# Editing a nanobody against catalase peroxidase

Target sequence, from a bacterial catalase peroxidase: MALSPTEMLVDKANTLTLSVPEMTVLIGGLRVLATNSDHSKNGVLTHKPGVLTNDFFVNLLDMSTKWDKSPKDEGLYQGRDRKSDTLKWTATPVDLIFGSSSELRAVSEVYASKDSNQKFVSDFVKAWVKVMQLDRFDLHQ

Starting nanobody (VHH) sequence: QLQLVESGGGLVQAGGSMRLSCAASRNIGGYLVGWHRQAPGKQRELVAKIVSSLTDYADSVKGRFTISRDNTKNTVYLQMNSLKVEDTAVYYCAAVDDILLNYYWGQGTQVTVSS

A model of the two together, with the target as the first chain:
């Protein structure tokens, strides 16, 4: 049986010796930086891709957006404006657990708060330094 | 799978400049890429890193080193200016994929700064 998305994120954080908040901030930042290796826009919850902001969290938790399973794209979700029904976003189940898991949502709410952009950027840079300084070269031997 | 090959090292006089290249065997445009160095008898240290348009540097090289990338050539560069004898080290390119799962490491290129 496969791990739940929350269990997979906690397991990845433990493997990298990262705290859950550190992993959360990295994922949200990498998403808005548009680093997706599949070139998709899944989870890229920003109108300014490539600019490091807290937009991932702000837009994930935006009350004016409803999230539903995609009828056409198996395994994906669509974020639509509740009023106009206009498609705004696509995301994976992993992206959405930051809004639905109680542990992950608590961290997401910190970074989505008004005036949290500076805290988000600072915390992202610290986590980025930590990831790049890990001695995980045994993973490629 | 992914191979990283560093080049551009050699001998240079203090105060001089040198550009290192890290050529990837495939597209790494979404990867977190860094340059590490290891001087004799010292621990390996991260000196420069890049993800997307963001760059950052160790204090010891700020203002002297510049990391950049050319995604059309799958290459990341380290421009090193105002070189000092203490910059002498083997320089390694490292990359981490966008899901933070796989780490890749080059074989290194020697930089020697003579006084």
């Amino acid at each position: 049986m496969a791990l739940s998305p929350t269990e997979m994120l906690v397991d990845k954080a433990n493997t990298l010796t990262l705290s859950v908040p550190e992993m959360t901030v990295l994922i949200g930042g990498l998403r808005v930086l548009a680093t997706n290796s599949d070139h998709s826009k899944n989870g890229v919850l920003t109108h300014k891709p490539g600019v490091l902001t807290n937009d991932f969290f702000v837009n994930l938790l935006d009350m004016s957006t409803k999230w539903d399973k995609s009828p056409k794209d198996e395994g994906l979700y669509q974020g639509r404006d509740r009023k106009s029904d206009t498609l705004k976003w696509t995301a994976t189940p992993v992206d959405l657990i930051f809004g639905s898991s109680s542990e992950l949502r608590a961290v997401s709410e910190v970074y989505a708060s008004k005036d949290s952009n500076q805290k988000f950027v600072s915390d992202f840079v610290k986590a980025w330094v930590k990831v790049m300084q890990l001695d995980r070269f045994d993973l490629h031997q | 799978q992914l191979q990283l090959v560093e080049s551009g090292g050699g001998l240079v006089q203090a105060g001089g400049s040198m550009r290192l290249s890290c050529a990837a065997s495939r597209n790494i445009g979404g990867y977190l890429v860094g340059w590490h160095r290891q001087a004799p008898g010292k621990q390996r240290e991260l000196v420069a890193k890049i993800v997307s348009s963001l760059t950052d540097y160790a204090d010891s090289v700020k203002g002297r080193f510049t990391i950049s990338r050319d995604n059309t050539k799958n290459t990341v560069y380290l421009q090193m200016n105002s070189l000092k004898v203490e910059d002498t080290a083997v320089y390694y390119c490292a990359a981490v994929d966008d899901i933070l799962l796989n780490y890749y490491w080059g074989q290194g290129t020697q930089v020697t700064v003579s006084s």

The site was a largely helical, hydrophobic surface built around target L16, L26, L30, L33, W128, V131 and M132, with loops contributing polar residues such as T35, N36 and S37. The starting binder met target L33 and W128 with CDR2, reached L16, L26 and the polar loop with CDR3, and rested framework residues against M132 and F137.

Residues are numbered sequentially along each chain, not by an antibody scheme. Each trial edited the running best, initially the starting design, and was compared with it. All structures and outcomes here were predicted by computation, and none was measured in an assay.

## Trial 1: L101W

L101W, in CDR3, was disfavored by the calculation. Binder L101 had made no consistent contact with the target, and with tryptophan there the binder could not be placed reliably. The large ring may have disturbed the loop, but the contacts did not reveal a cause.

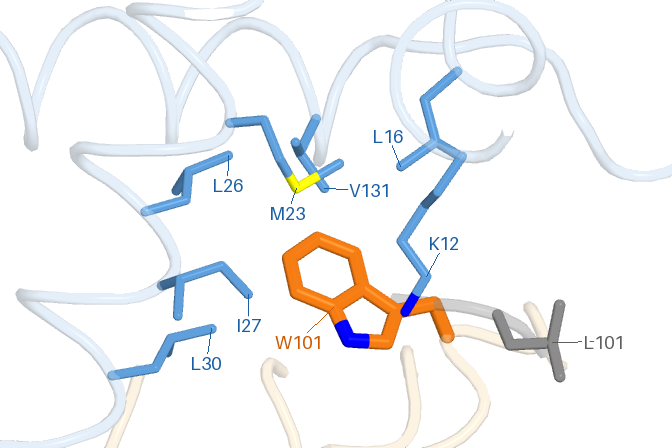
L101W laid onto the earlier pose, with the old side chain in gray, the new one in orange and target residues, including K12, L16 and L26, in blue. Here and below, any dashes link polar atoms that lie close in one sampled model; a bond that most other predictions lack is treated as absent in the text.

## Trial 2: S53N

The CDR2 edit S53N left the ranking about the same and was not kept. Binder S53 had formed a hydrogen bond to the backbone of target G50, whereas asparagine only brushed G50 and L33. That bond apparently contributed little, as often happens when water can serve as an alternative partner.

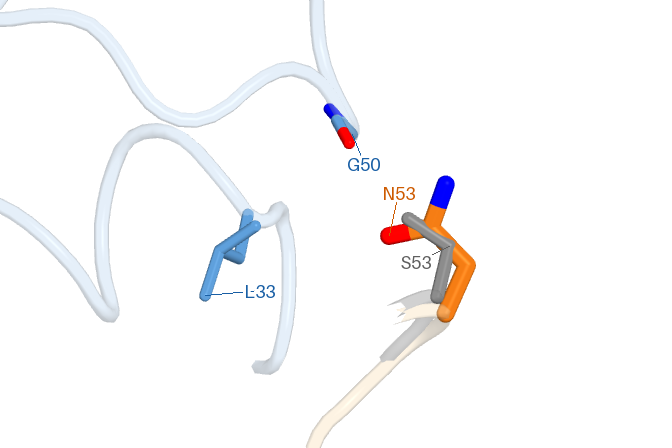
S53N beside target L33 and G50.

## Trial 3: L54I

With L54I in CDR2, the design ranked lower. The leucine had nestled against target L33, L52 and W128, while the variant had no dependable binding geometry. Isoleucine is the same size but branches closer to the backbone, so shape probably mattered here as well as hydrophobicity.

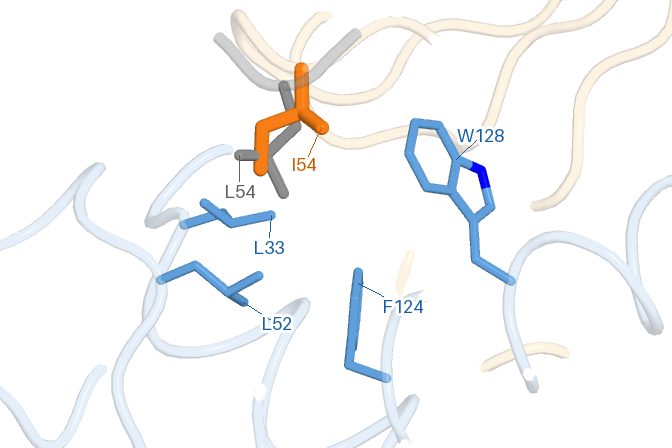
L54I with target L33, L52, F124 and W128.

## Trial 4: D56W

The predicted effect of D56W, also in CDR2, was negative. Binder D56 had lain against target W128. An aromatic ring might seem a better neighbor for that residue, but the modelled complex became uncertain, leaving the cause unresolved. The starting design remained the running best.

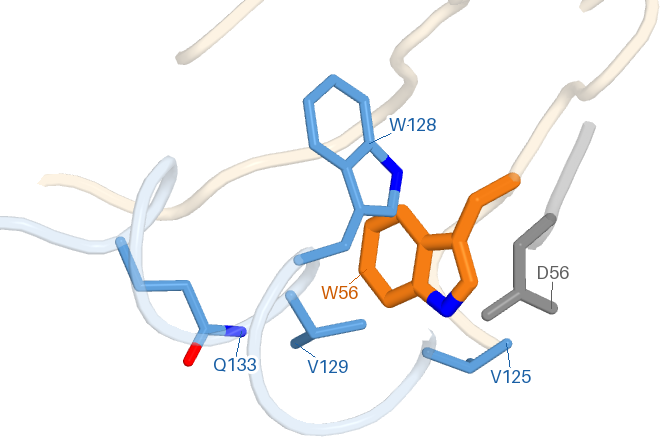
D56W near target V125, W128, V129 and Q133.

## Trial 5: D98F+I99Y

The CDR3 pair D98F+I99Y was favored by the calculation and became the running best. Binder D98 had faced the target's polar loop at T35, N36 and S37, hydrogen bonding to S37. Phenylalanine instead settled among target L16, L18, L26, I27, L30 and V131. Binder Y99 reached target L30, where I99 had lacked a steady partner.

In exchange, binder L32 lost target L30, and binder L100 lost target L26 and L30. Burying a ring among aliphatic side chains plausibly outweighed these losses and the missing hydrogen bonds, although the gain could not be assigned to either edit alone.

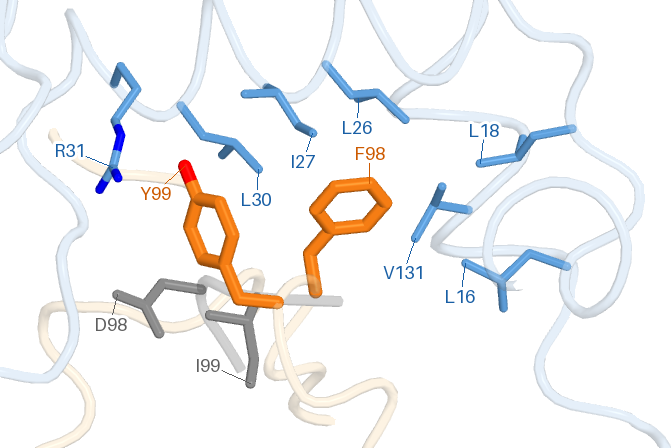
D98F+I99Y, with the old binder laid onto the new pose, among target residues including L16, L26, L30 and V131.

## Trial 6: S52N+Y103L

Combining S52N in CDR2 with Y103L in CDR3 made the design far less likely to bind, by the model. Binder S52 had touched target L33 and hydrogen bonded to its backbone. Binder Y103 had leaned on target L16 and bonded to the backbone of V131. No trustworthy pose emerged for the variant. Leucine lacks tyrosine's hydroxyl and asparagine has a different reach from serine, so either edit could have removed an anchor.

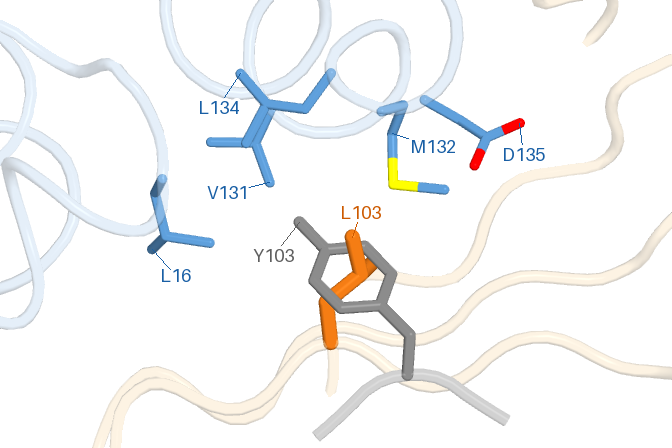
Y103L with target L16, V131, M132, L134 and D135.

## Trial 7: Y99R

Y99R, in CDR3, was expected to hurt greatly. The tyrosine had rested on target L30, and with arginine the binder's position became uncertain. A flexible, charged side chain was probably a poor substitute for a ring next to this leucine.

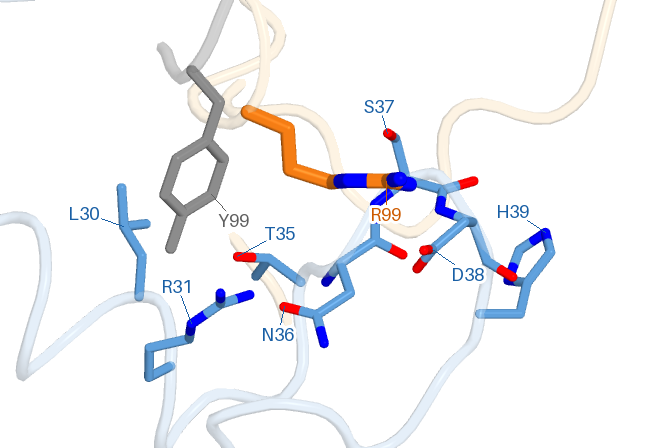
Y99R laid onto the earlier pose, near target L30, R31 and the loop from T35 to H39.

## Trial 8: S53D+Y99E

S53D+Y99E placed acids in CDR2 and CDR3 and ranked far lower. Binder S53 had bonded to the backbone of target G50, and binder Y99 had met target L30, but the variant could not be positioned with confidence. Together with Y99R, this suggested that binder position 99 tolerated neither charge, though S53D may have shared the blame.

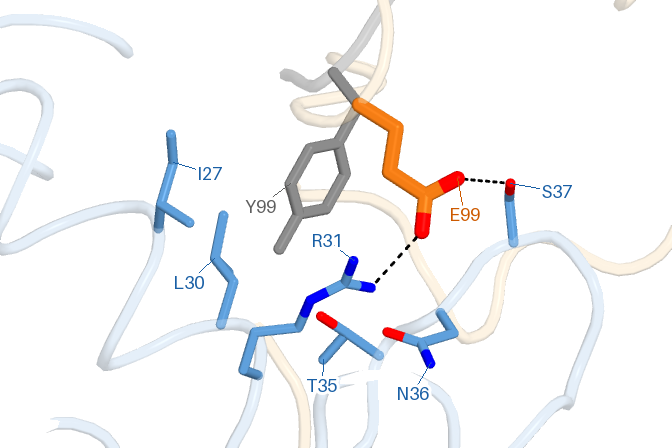
Y99E near target I27, L30, R31, T35, N36 and S37.

## Trial 9: K49I

The calculation strongly favored K49I in CDR2, and it joined D98F+I99Y in the running best. Just before the edit, binder K49 had contacted target W128 and V129. Isoleucine kept both and added M132. Elsewhere, binder L32 gained target M132 and binder F98 gained target M23, while binder V51 lost target L33.

Lysine can lay its carbon chain on a hydrophobic surface, but its charged tip is costly to shield from water. Isoleucine likely covered this patch without paying that price.

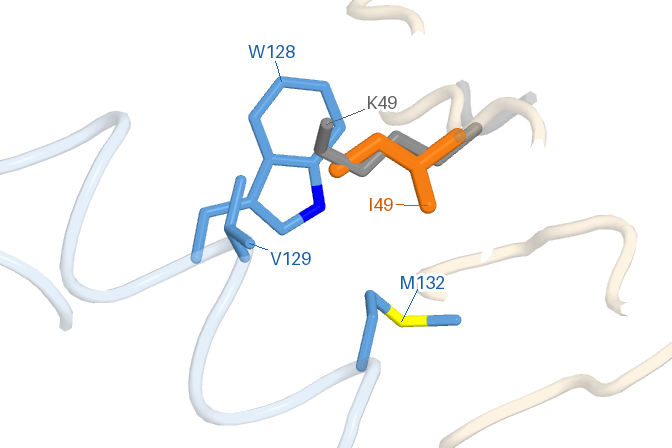
K49I against target W128, V129 and M132.

## Trial 10: L32Y

L32Y, in CDR1, had a large negative predicted effect. The leucine had sat among target L30, W128 and M132. Tyrosine contacted target L26, F124 and W128 and formed a hydrogen bond to the L26 backbone, but the binder shifted and its F98 lost target V131. The ring was probably too large for the existing fit, and a new hydrogen bond did not compensate.

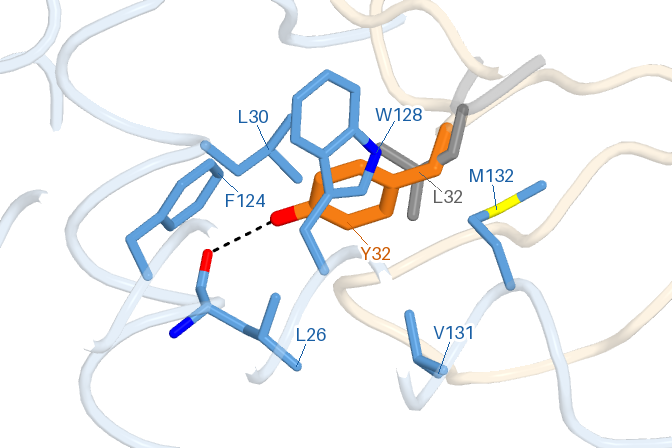
L32Y among target L26, L30, F124, W128, V131 and M132.

## Trial 11: G29R

G29R, also in CDR1, was expected neither to help nor to hurt, and was not carried forward. Glycine had no lasting target contact, whereas arginine hydrogen bonded to the backbones of target A34 and N36 and both touched and bonded to H39. The cost of immobilizing a long side chain and displacing its water may have cancelled these gains.

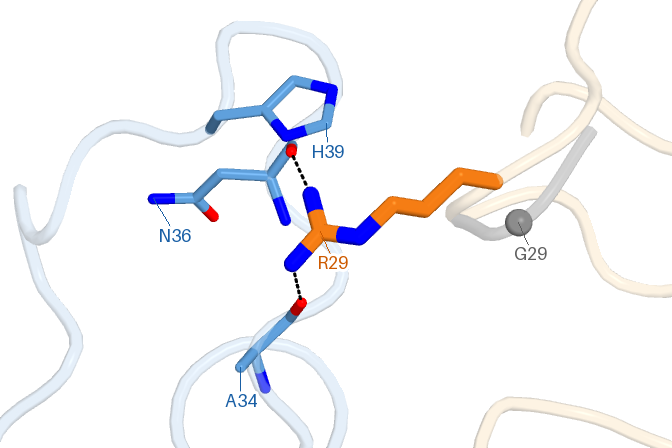
G29R beside target A34, N36 and H39.

## Trial 12: V51L+F98W

V51L+F98W enlarged side chains in CDR2 and CDR3, and the design ranked lower. Binder V51 had touched target W128, and leucine added L30, L33 and F124. At binder position 98, however, tryptophan retained only target I27 and L30, giving up L16, L18, M23, L26 and V131. Binder L32 also lost target M132. The larger ring may not have fitted where phenylalanine did, but the two edits were not tested separately.

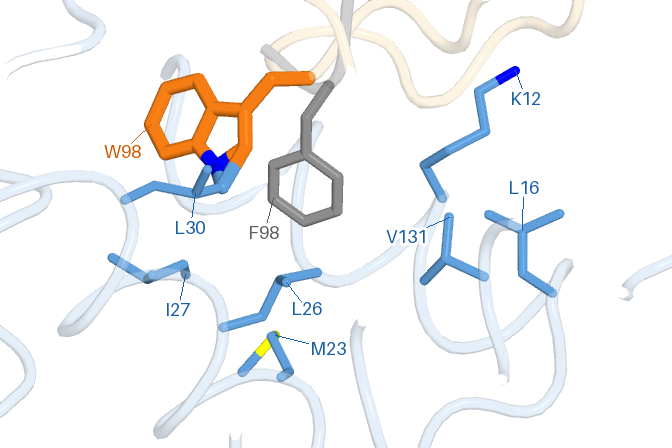
F98W with target residues including L16, M23, I27 and L30.

## Trial 13: S52P+L101N

The pair S52P+L101N, in CDR2 and CDR3, was heavily disfavored. Proline lost the serine's hydrogen bond to the target L33 backbone and only grazed L33 and G50. Binder L101 had by now come to lie against target K12, T15 and L16, whereas asparagine scarcely reached K12.

The binder also moved, gaining some contacts but losing others, including that of its F98 with target M23. The missing bond, the reduced hydrophobic cover or proline's rigidity could each have contributed.

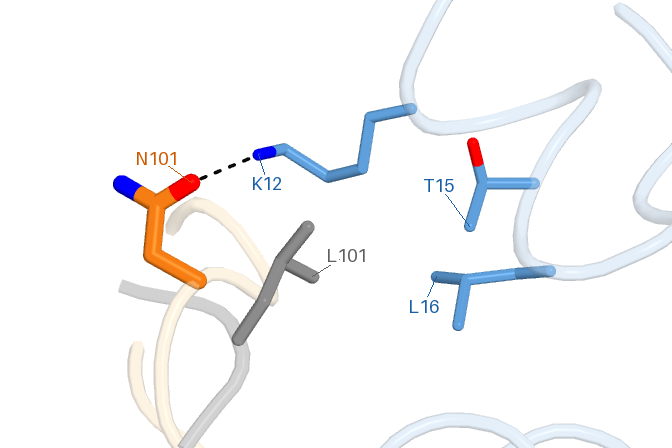
L101N near target K12, T15 and L16.

## Trial 14: I49K+Y103K

Introducing lysines into CDR2 and CDR3 through I49K+Y103K made binding much less likely, by the model. Binder K49 touched the same target residues as I49, namely W128, V129 and M132. Binder Y103 had contacted target L16, L134 and D135 and bonded to the V131 backbone, while its replacement met F137 and bonded to the M132 backbone. Binder R44 and W105 both lost target F137.

Because I49K undid the large gain of trial 9, it could account for the drop by itself, leaving the share of Y103K unknown.

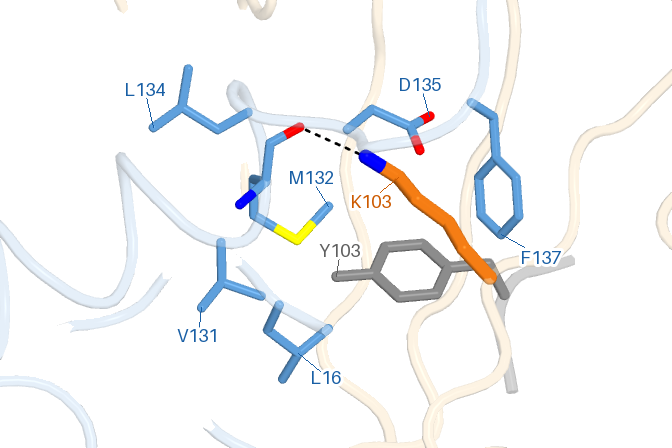
Y103K with target L16, V131, M132, L134, D135 and F137.

## Trial 15: G30T+D56Y

The predicted effect of G30T+D56Y, in CDR1 and CDR2, was roughly neutral, so the running best stood. Both edits turned glancing contacts into fuller ones, threonine with target T35 and tyrosine with target V125, W128 and V129. The contacts did not explain why this brought no gain, and opposing effects of the two edits remained possible.

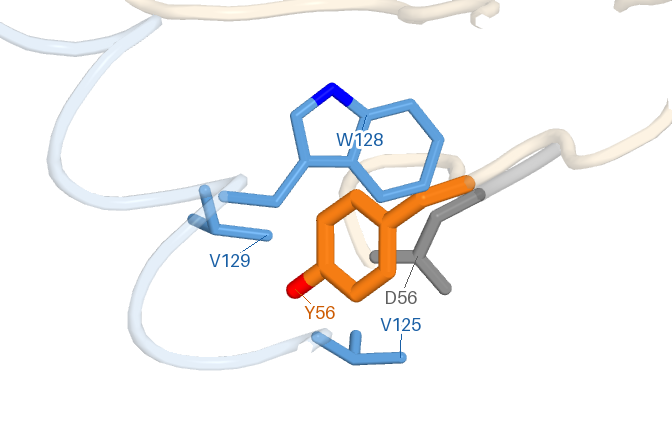
D56Y beside target V125, W128 and V129.

## Trial 16: V51Y

V51Y, in CDR2, ranked far lower. The compact valine had sat against target W128, and the tyrosine variant yielded no reliable arrangement of the complex. Crowding was a plausible cause, consistent with the lower rank of the earlier pair containing V51L.

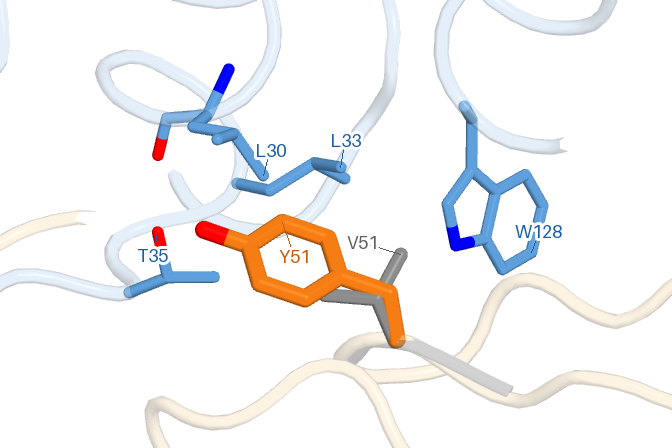
V51Y laid onto the earlier pose, with target L30, L33, T35 and W128.

## Trial 17: I49W+F98Q

I49W+F98Q, in CDR2 and CDR3, was expected to hurt severely. Tryptophan kept target W128 and V129 but exchanged M132 for V125. Glutamine retained only target L30 from the phenylalanine's hydrophobic cluster, while its backbone hydrogen bonded to target R31. The pose changed, and binder Y103 lost target L16 and L134. Poorer filling of the cluster was a likely contributor, though added bulk at binder position 49 could also have mattered.

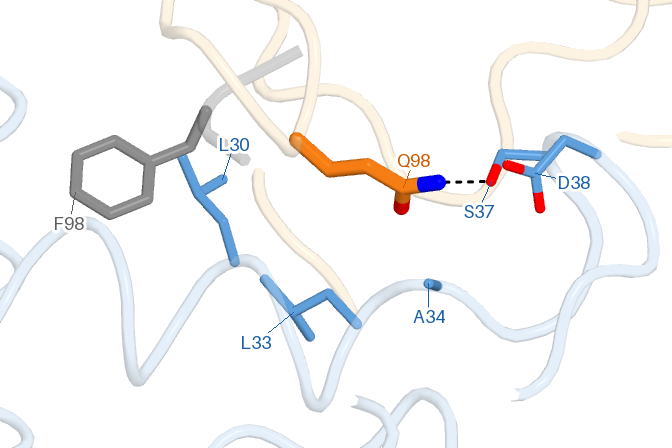
F98Q, with the old binder laid onto the new pose, near target L30, L33, A34, S37 and D38.

## The resulting design: K49I+D98F+I99Y

Overall best sequence: QLQLVESGGGLVQAGGSMRLSCAASRNIGGYLVGWHRQAPGKQRELVAIIVSSLTDYADSVKGRFTISRDNTKNTVYLQMNSLKVEDTAVYYCAAVDFYLLNYYWGQGTQVTVSS

This design carried the edits from trials 5 and 9 and ranked far higher than the start. Its interface was predicted with moderate confidence.

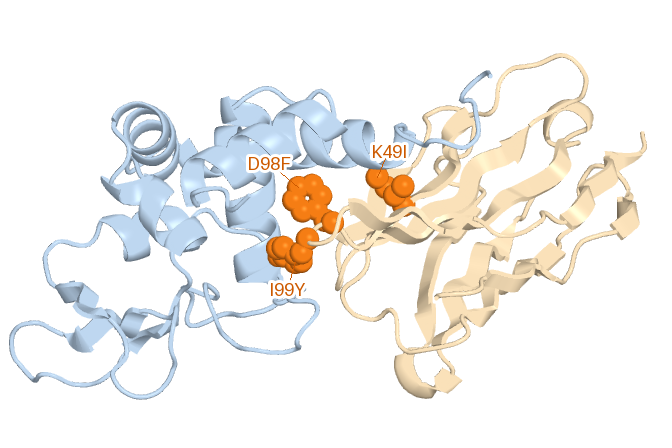
The final complex, with the target in pale blue, the binder in pale orange and the side chains changed by K49I+D98F+I99Y as orange spheres.

## What this target wants from a binder

The predictions favored well-fitted hydrophobic side chains on two patches. Binder I49 covered target W128, V129 and M132, where it was much preferred to lysine. Binder F98, introduced together with Y99, lay among target L16, L18, M23, L26, I27, L30 and V131. Tyrosine was preferred to arginine at binder position 99, although its role was uncertain: in the final model it bonded to target K12 through its backbone rather than resting on L30.

Around these patches, the favored design kept aliphatic binder residues L32, V51 and L54 against target W128, and binder L101 against target L16. Binder S52, Y103 and H36 supplied hydrogen bonds to the target backbone, while framework R44, L46 and W105 covered the target stretch from M132 to F137.

The predictions argued against large rings at binder positions 32, 51 and 101, isoleucine at 54, and charge at 49 or 99. Replacing binder S52, F98 or Y103 also looked risky, though that evidence came only from paired edits. Extra contacts from binder positions 29, 30 and 56 brought no predicted gain, so the calculations favored a snug fit to the hydrophobic helices over simply touching more of the target.